Q: A phenylalanine sits on a helix beside a strand in DNA polymerase III subunit beta from Gammaproteobacteria. How does this minibinder meet that site?

Target: AEIAVQLEGDRMLVRSGLSRFSLSTLPAADFPNLDDWQSEVEFTLPQATMKRLIESTQFSMAHQDVRYYLNGMLFETEGSELRTVATDGHRLAVCSMPLEASLPSHSVIVPRKGVIELMRMLDGGENPLRVQIGSNNIRAHVGDFIFTSKLVDGRFPD

Starting binder: QKLKISYSVDGDLVIIRLQYEDGEEVIIAYPKEDFRFKDNSVYLRVKKDDKDYWLRFSSDGIERVN

Structure prediction before any mutation:
């Protein structure tokens, strides 16, 4: 299951599903530094926009394909658009939504587990979603929650 | 919101385009035996381990229909 982690002083708030935990923190040197990688693309969008991008395409994602890069969803920025693509080789779905800002062209594959957990973090509230994408990672912020996922290496079919 | 739907058959696939007023665009390539169009809505059959279900795409959004 996906775990959401928030630091508050010297304590760590951990969320797994409906459960919440409070833990004493270890020194930062004992944990992977969530801020060590450089983002190449950053943008903000309404939660509803991300929800539509995922739900309009999610049903076409492969599940346990040997072509491991199909077991995920392509997220692609181009100009002022964010696009999602999912396919299992037999069906394909593409959703495009306009964004407020113009962005460099960039394409990443978010693994299936990451897509599911990103969808779960969307609470339908007023807080916008901030997204940071690097070469190997994606991070999303909604309110006090942070989601991070590694990206899939591979080439998504066109 | 207003939704424009168009589709065409290409061999064993149907190519579907949904255009919403807010600039959202969805393009789907799908097996034609798993596609139905009625009442200005697109229905797609989604295969699952146990049980197939249908998704309906309409001006009201996307919903699961069994």
């Amino acid at each position: 299951a996906e775990i959401a982690v928030q630091l508050e002083g010297d304590r760590m708030l951990v969320r797994s599903g409906l459960s919440r935990f409070s833990l004493s923190t270890l020194p930062a040197a004992d944990f992977p530094n969530l801020d060590d990688w450089q983002s190449e693309v950053e943008f903000t969008l309404p939660q509803a926009t991300m929800k539509r991008l995922i739900e309009s395409t999610q049903f076409s994602m492969a599940h346990q394909d040997v072509r491991y890069y199909l077991n995920g969803m392509l997220f692609e920025t181009e100009g002022s658009e964010l696009r999602t693509v999912a396919t299992d080789g037999h069906r394909l779905a593409v959703c495009s939504m306009p964004l407020e800002a113009s962005l460099p062209s960039h394409s990443v594959i978010v693994p299936r587990k990451g897509v599911i957990e990103l969808m779960r973090m969307l609470d339908g509230g007023e807080n916008p979603l901030r997204v940071q994408i690097g070469s190997n990672n994606i991070r999303a912020h909604v309110g006090d929650f942070i989601f991070t996922s590694k990206l899939v290496d591979g080439r998504f079919p066109d | 919101q207003k939704l424009k739907i168009s589709y065409s058959v290409d061999g064993d696939l149907v190519i579907i385009r949904l255009q919403y007023e807010d600039g959202e665009e969805v393009i789907i390539a799908y097996p034609k035996e798993d596609f139905r169009f009625k009442d200005n809505s697109v229905y797609l059959r989604v295969k699952k381990d146990d049980k197939d279900y249908w998704l309906r795409f309409s001006s009201d959004g996307i919903e699961r229909v069994n």

A: All structures here, and all verdicts on binding, are computed rather than measured. The binder's third strand pairs with the target's strand: Glu25, Ile27 and Ala29 form backbone hydrogen bonds with target Ser96, Val94 and Leu92. Binder Ile28, Tyr30, Leu44, Val46, Leu55 and Phe57 surround that phenylalanine, target Phe59.

Q: How does the first trial, p.Tyr20Phe/p.Glu25Met/p.Ile27Thr in the binder, fare?

A: It is far inferior by the score, so the start remains the incumbent. The binder shifts, losing its pairing with target Ser96 and Val94. Thr27 instead meets target Leu26 and Phe31, and the previously unengaged Phe20 meets target Val5.

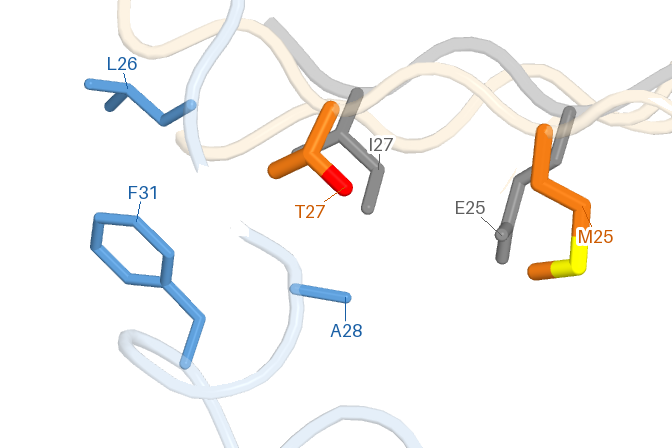
Mutations p.Ile27Thr/p.Glu25Met, overlaid with old side chains gray and new ones orange, beside target Leu26, Ala28 and Phe31 in blue. In every panel, a dashed line is a polar contact in that particular model; some don't hold up in repeat predictions, and the text doesn't count them.

Q: What about p.Ile16Val/p.Tyr30Arg/p.Ser41Ala?

A: It is predicted to bind much more weakly, with no reliable placement. Only Tyr30 has steady contacts beforehand, lying against target Phe59 and hydrogen-bonding to target Arg91. Another arginine may be repelled there.

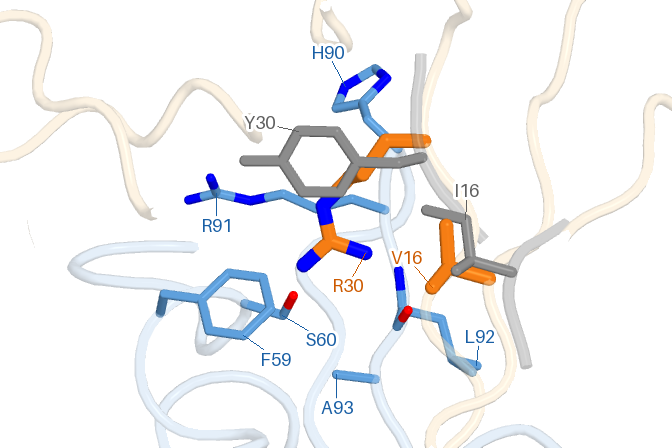
Overlay of p.Tyr30Arg/p.Ile16Val near target Phe59 and Arg91.

Q: And p.Glu24Ser/p.Val26Phe/p.Tyr30Ala/p.Phe57Met?

A: The modelled interface deteriorates sharply, leaving the pose uncertain. Serine cannot keep Glu24's salt bridge to target Arg52, and two rings leave target Phe59. Phenylalanine may also crowd Val26's place against target Ser56 and Cys95.

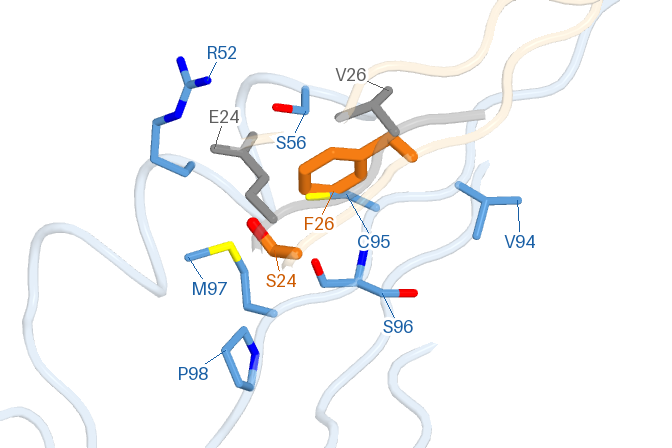
Overlay of p.Val26Phe/p.Glu24Ser near target Arg52, Ser56 and Cys95.

Q: What comes of p.Tyr20Phe/p.Ile27Leu/p.Leu44Val/p.Leu55Trp?

A: The set is predicted to be strongly deleterious, and no dependable complex emerges. Shrinking Leu44 while enlarging Leu55, on strands five and six, may distort the pocket for target Phe59.

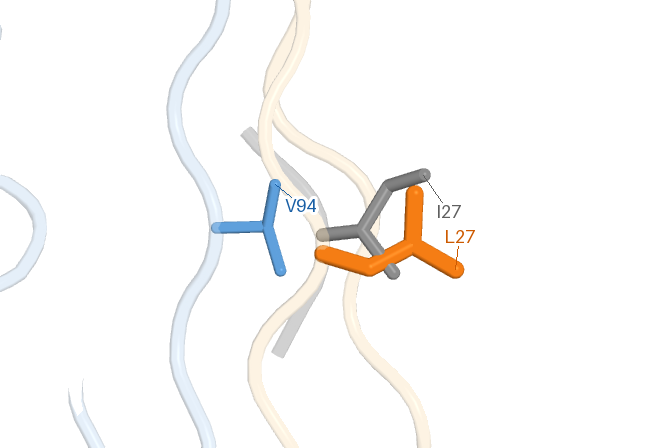
Overlay of p.Ile27Leu beside target Val94.

Q: How about p.Glu25Gln/p.Ile28Phe/p.Ala29Asp?

A: The modelled interaction gets much weaker, without a settled arrangement. All three lie on the pairing strand. Aspartate, a poor strand former, may disturb the bond to target Leu92, while phenylalanine may not fit Ile28's space by target Phe59 and Ala93.

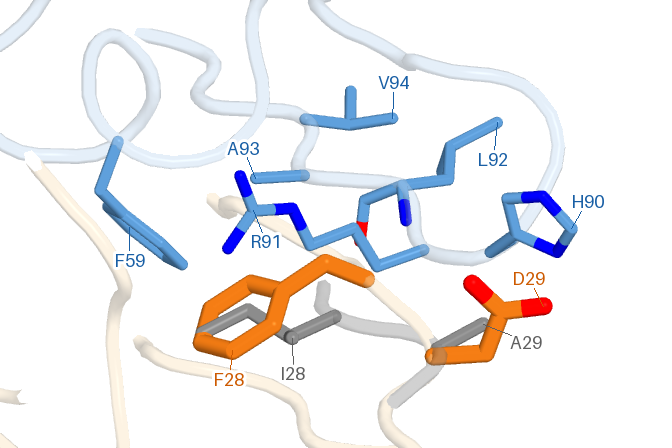
Overlay of p.Ile28Phe/p.Ala29Asp near target Phe59, Leu92 and Ala93.

Q: And p.Val26Tyr/p.Leu55Lys/p.Phe57Asn?

A: It is far inferior by the score and cannot be placed with confidence. Two hydrophobic partners of target Phe59 turn polar, probably covering its ring poorly, and tyrosine adds bulk where valine meets target Cys95.

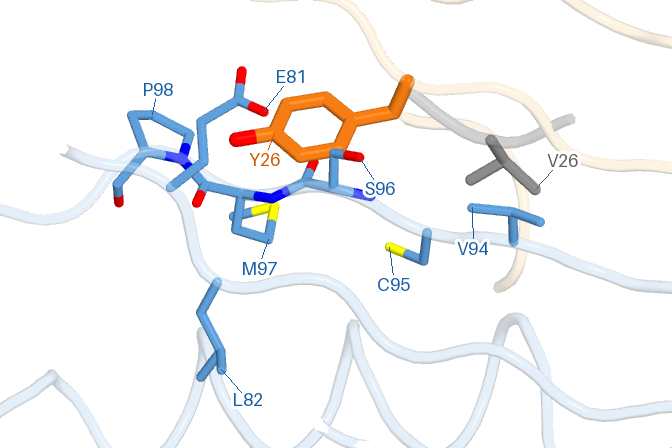
Overlay of p.Val26Tyr near target Val94, Cys95 and Ser96.

Q: What does p.Glu24Asp/p.Tyr30Asp/p.Phe57Val do?

A: The modelled interface deteriorates greatly. The binder sits differently: neither aspartate keeps a steady contact, and Val57 only grazes target Phe145. The shorter side chains plausibly cannot reach target Arg52, Arg91 and Phe59.

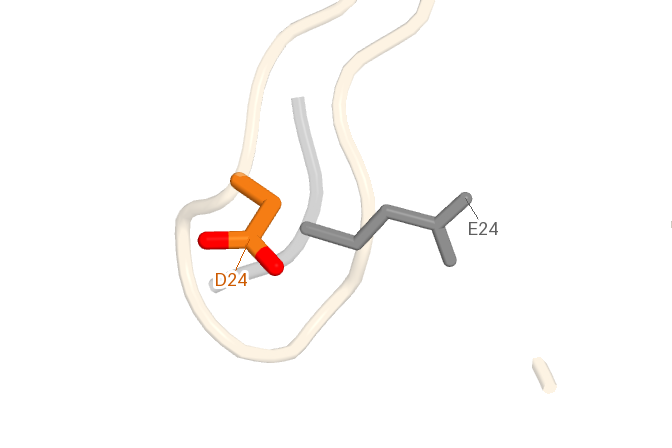
Overlay of p.Glu24Asp.

Q: What about p.Leu13Val/p.Pro31Ala/p.Val46Ala/p.Phe57Tyr?

A: It is predicted to bind far more weakly, with no trustworthy pose. Leu13 and Pro31 originally just brush the target's His90 loop, so the likelier cause is trimming Val46 and adding a hydroxyl at 57, both against target Phe59.

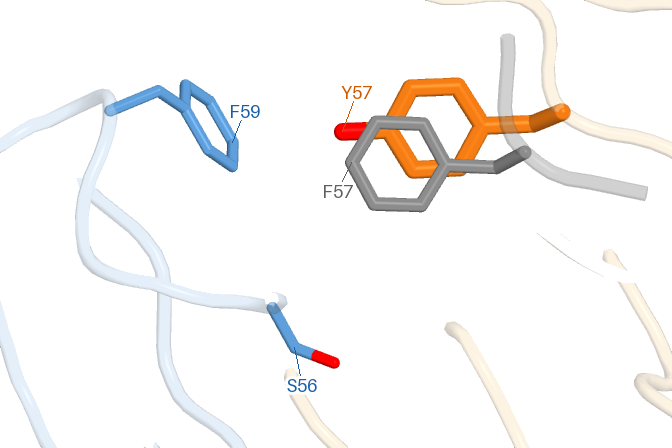
Overlay of p.Phe57Tyr beside target Ser56 and Phe59.

Q: And p.Leu13Phe/p.Glu24Phe/p.Glu25Met/p.Ile28Glu?

A: These mutations are predicted to be highly deleterious, and the binding mode is unresolved. Phe24 cannot form the salt bridge to target Arg52, and Glu28 would probably bury a charge against target Phe59 and Ala93.

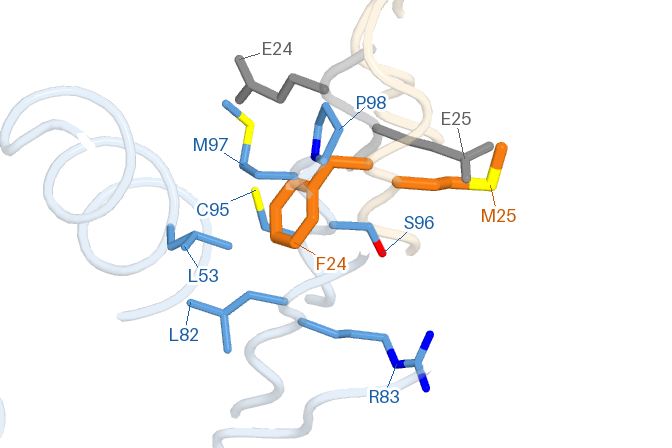
Overlay of p.Glu24Phe/p.Glu25Met near target Leu53, Cys95 and Met97.

Q: How does p.Tyr20Phe/p.Glu24Ile/p.Tyr30Val compare?

A: It is far inferior by the score, with no convincing placement. Isoleucine drops the charge facing target Arg52, and valine seems too short to span target Phe59 and Arg91 as Tyr30 does.

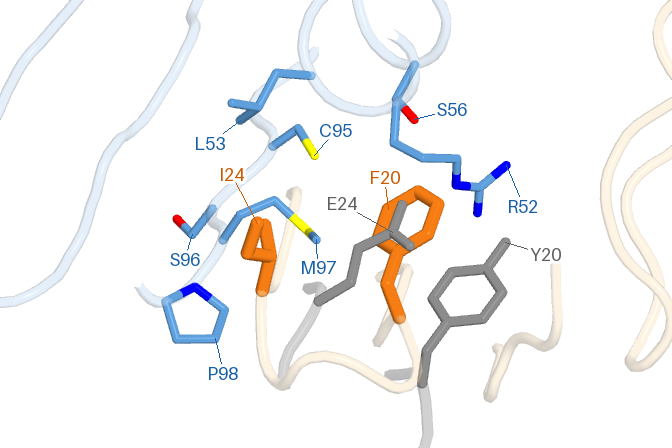
Overlay of p.Glu24Ile/p.Tyr20Phe near target Arg52, Leu53 and Met97.

Q: And p.Glu25Thr/p.Ile27Val/p.Tyr30His/p.Leu44Met?

A: The modelled interaction gets much weaker, and its geometry is uncertain. Threonine and valine generally suit strands, so suspicion falls on replacing Tyr30 and Leu44, both partners of target Phe59.

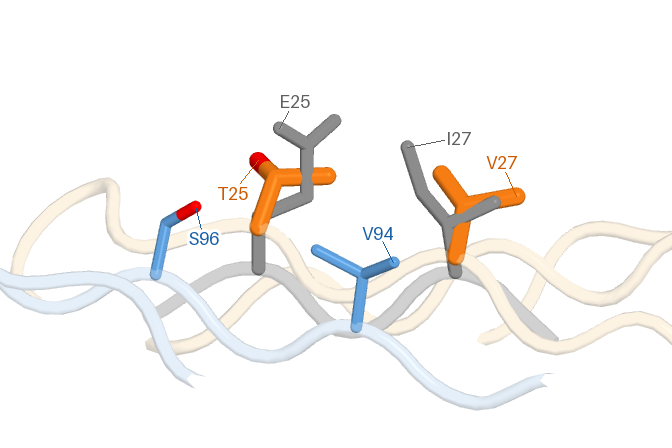
Overlay of p.Ile27Val/p.Glu25Thr beside target Val94 and Ser96.

Q: What follows from p.Lys32Arg/p.Lys47Glu/p.Phe57Tyr?

A: It is predicted to bind more weakly, so the start is still the incumbent. Tyr57 keeps target Phe59 and hydrogen-bonds to target Ser56's backbone, but binder Ile28 loses Phe59. Position 47 loses its faint contact with target Arg91, and 32 stays unengaged. The new bond may not repay the disturbed packing.

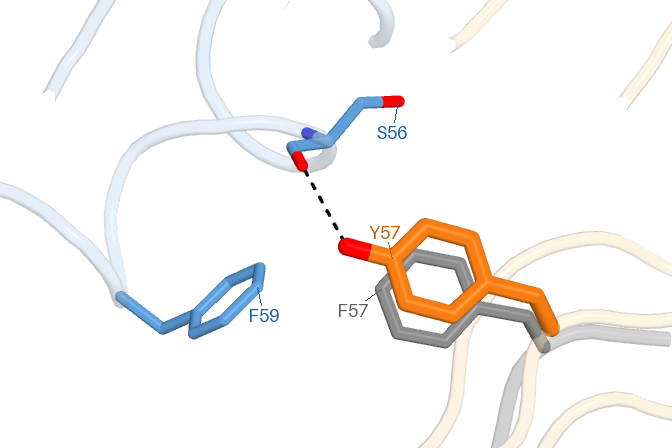
Close-up of p.Phe57Tyr with target Ser56 and Phe59.

Q: What about p.Gln1Leu/p.Glu24Met/p.Glu25Lys/p.Ile27Val?

A: It is predicted to bind more tightly and becomes the incumbent. Met24 gives up the salt bridge but still lies against target Arg52, Cys95 and Met97, and adds Leu53. A flexible hydrophobic chain may suit this patch, though no mutation is isolated. Lys25 and Val27 keep the backbone pairing, and Leu1 skims target Arg52.

Elsewhere, binder Asp22 gains target Met97, and Tyr30 moves its hydrogen bond from target Arg91 to Ser60. Binder Phe57 and Ile62 lose target Phe59 and Glu55, respectively.

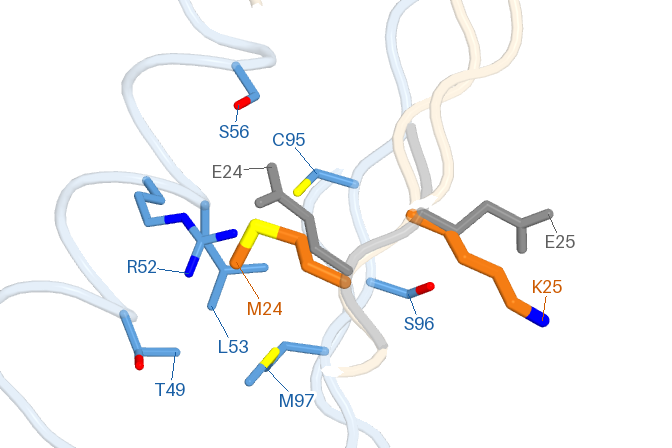
Close-up of p.Glu24Met/p.Glu25Lys with target Arg52, Leu53, Cys95 and Met97.

Q: On that background, how does p.Asp22Ile/p.Lys25Gln/p.Ile28Trp/p.Tyr53Ile do?

A: It is inferior by the score and is not kept. Loop position 22 loses a salt bridge to target Arg52, while Gln25 stays paired. Trp28 hydrogen-bonds to target Ser56's backbone, and binder Ile53 and Lys48 settle against target Phe59. However, Tyr30 loses that ring and Met24 loses target Leu53, perhaps displaced by the bulky tryptophan.

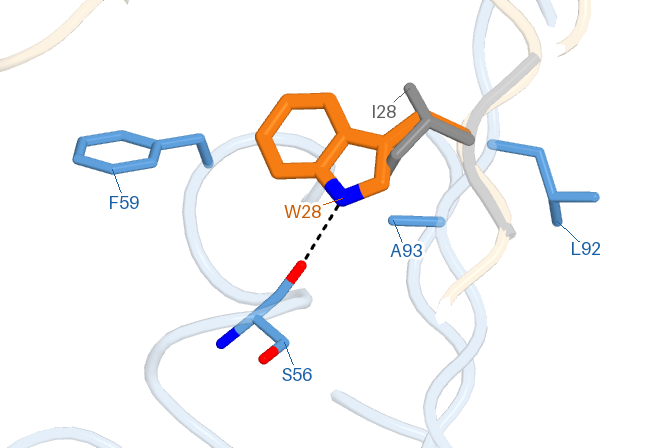
Close-up of p.Ile28Trp with target Ser56, Phe59 and Ala93.

Q: And p.Phe35Ala/p.Asn40Lys/p.Ile62Met?

A: The modelled interface improves, and all three mutations join the incumbent. On strand seven, Met62 keeps target Ser56 and reaches Glu55. Binder Phe57 regains target Phe59, Pro31 rests against target Arg91, and Tyr30 leaves target Ser60 to hydrogen-bond with Arg91 again. Methionine's reach is a plausible cause, but positions 35 and 40, which make no steady contact, could act through the fold.

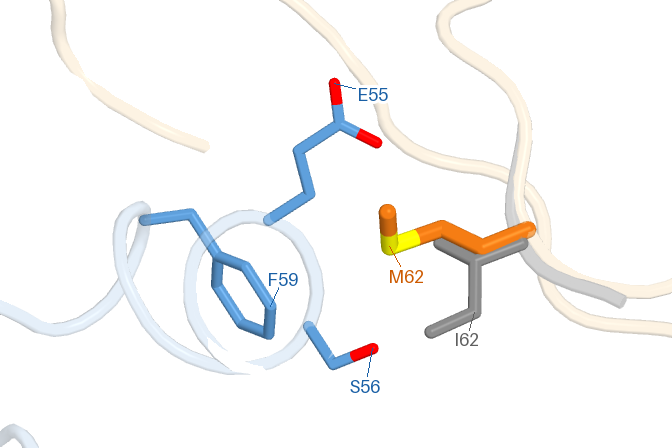
Close-up of p.Ile62Met with target Glu55, Ser56 and Phe59.

Q: What does p.Val27Leu/p.Ala29Leu/p.Tyr30Asn do?

A: It is predicted to be strongly deleterious, and the incumbent stays. The binder relocates, its new leucines meeting target Leu26, Ala28 and Phe31 instead of pairing with target Val94 and Leu92. Asn30 finds no steady partner. Losing the tyrosine while adding hydrophobic bulk may favor this other surface.

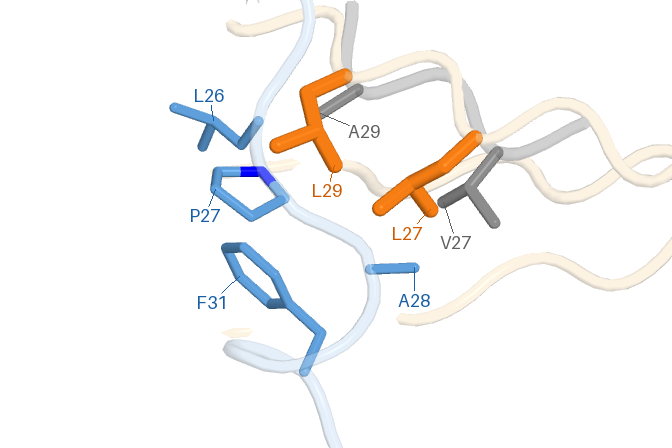
Overlay of p.Val27Leu/p.Ala29Leu near target Leu26, Ala28 and Phe31.

Q: Which design is best overall?

A: The one carrying p.Gln1Leu/p.Glu24Met/p.Glu25Lys/p.Ile27Val/p.Phe35Ala/p.Asn40Lys/p.Ile62Met. It is far superior to the start by the score, and its interface is confidently predicted.

Final binder: LKLKISYSVDGDLVIIRLQYEDGMKVVIAYPKEDARFKDKSVYLRVKKDDKDYWLRFSSDGMERVN

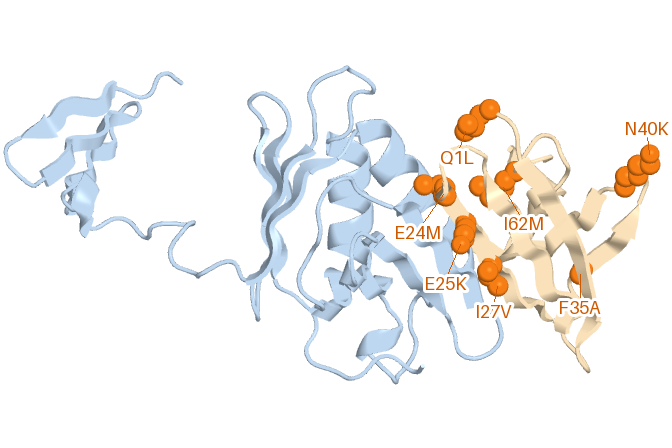
The whole final complex, target pale blue and binder pale orange, with side chains that differ from the start as orange spheres.

Q: What does this target want from a binder?

A: The predictions favor a strand pairing through binder positions 25, 27 and 29, with some side-chain freedom at the first two. They favor hydrophobic cover for target Phe59 from Ile28, Val46, Leu55 and Phe57, with Tyr30 bridging to target Arg91. Compact Val26 and flexible Met24 and Met62 lie along the target helix, while acidic Asp22 and Asp34 pair with target Arg52 and Arg91.

They disfavor charge, polarity or large size changes around target Phe59, aromatic bulk at binder 26 or 28, and replacing Tyr30. Because every trial combines mutations, each preference remains an inference.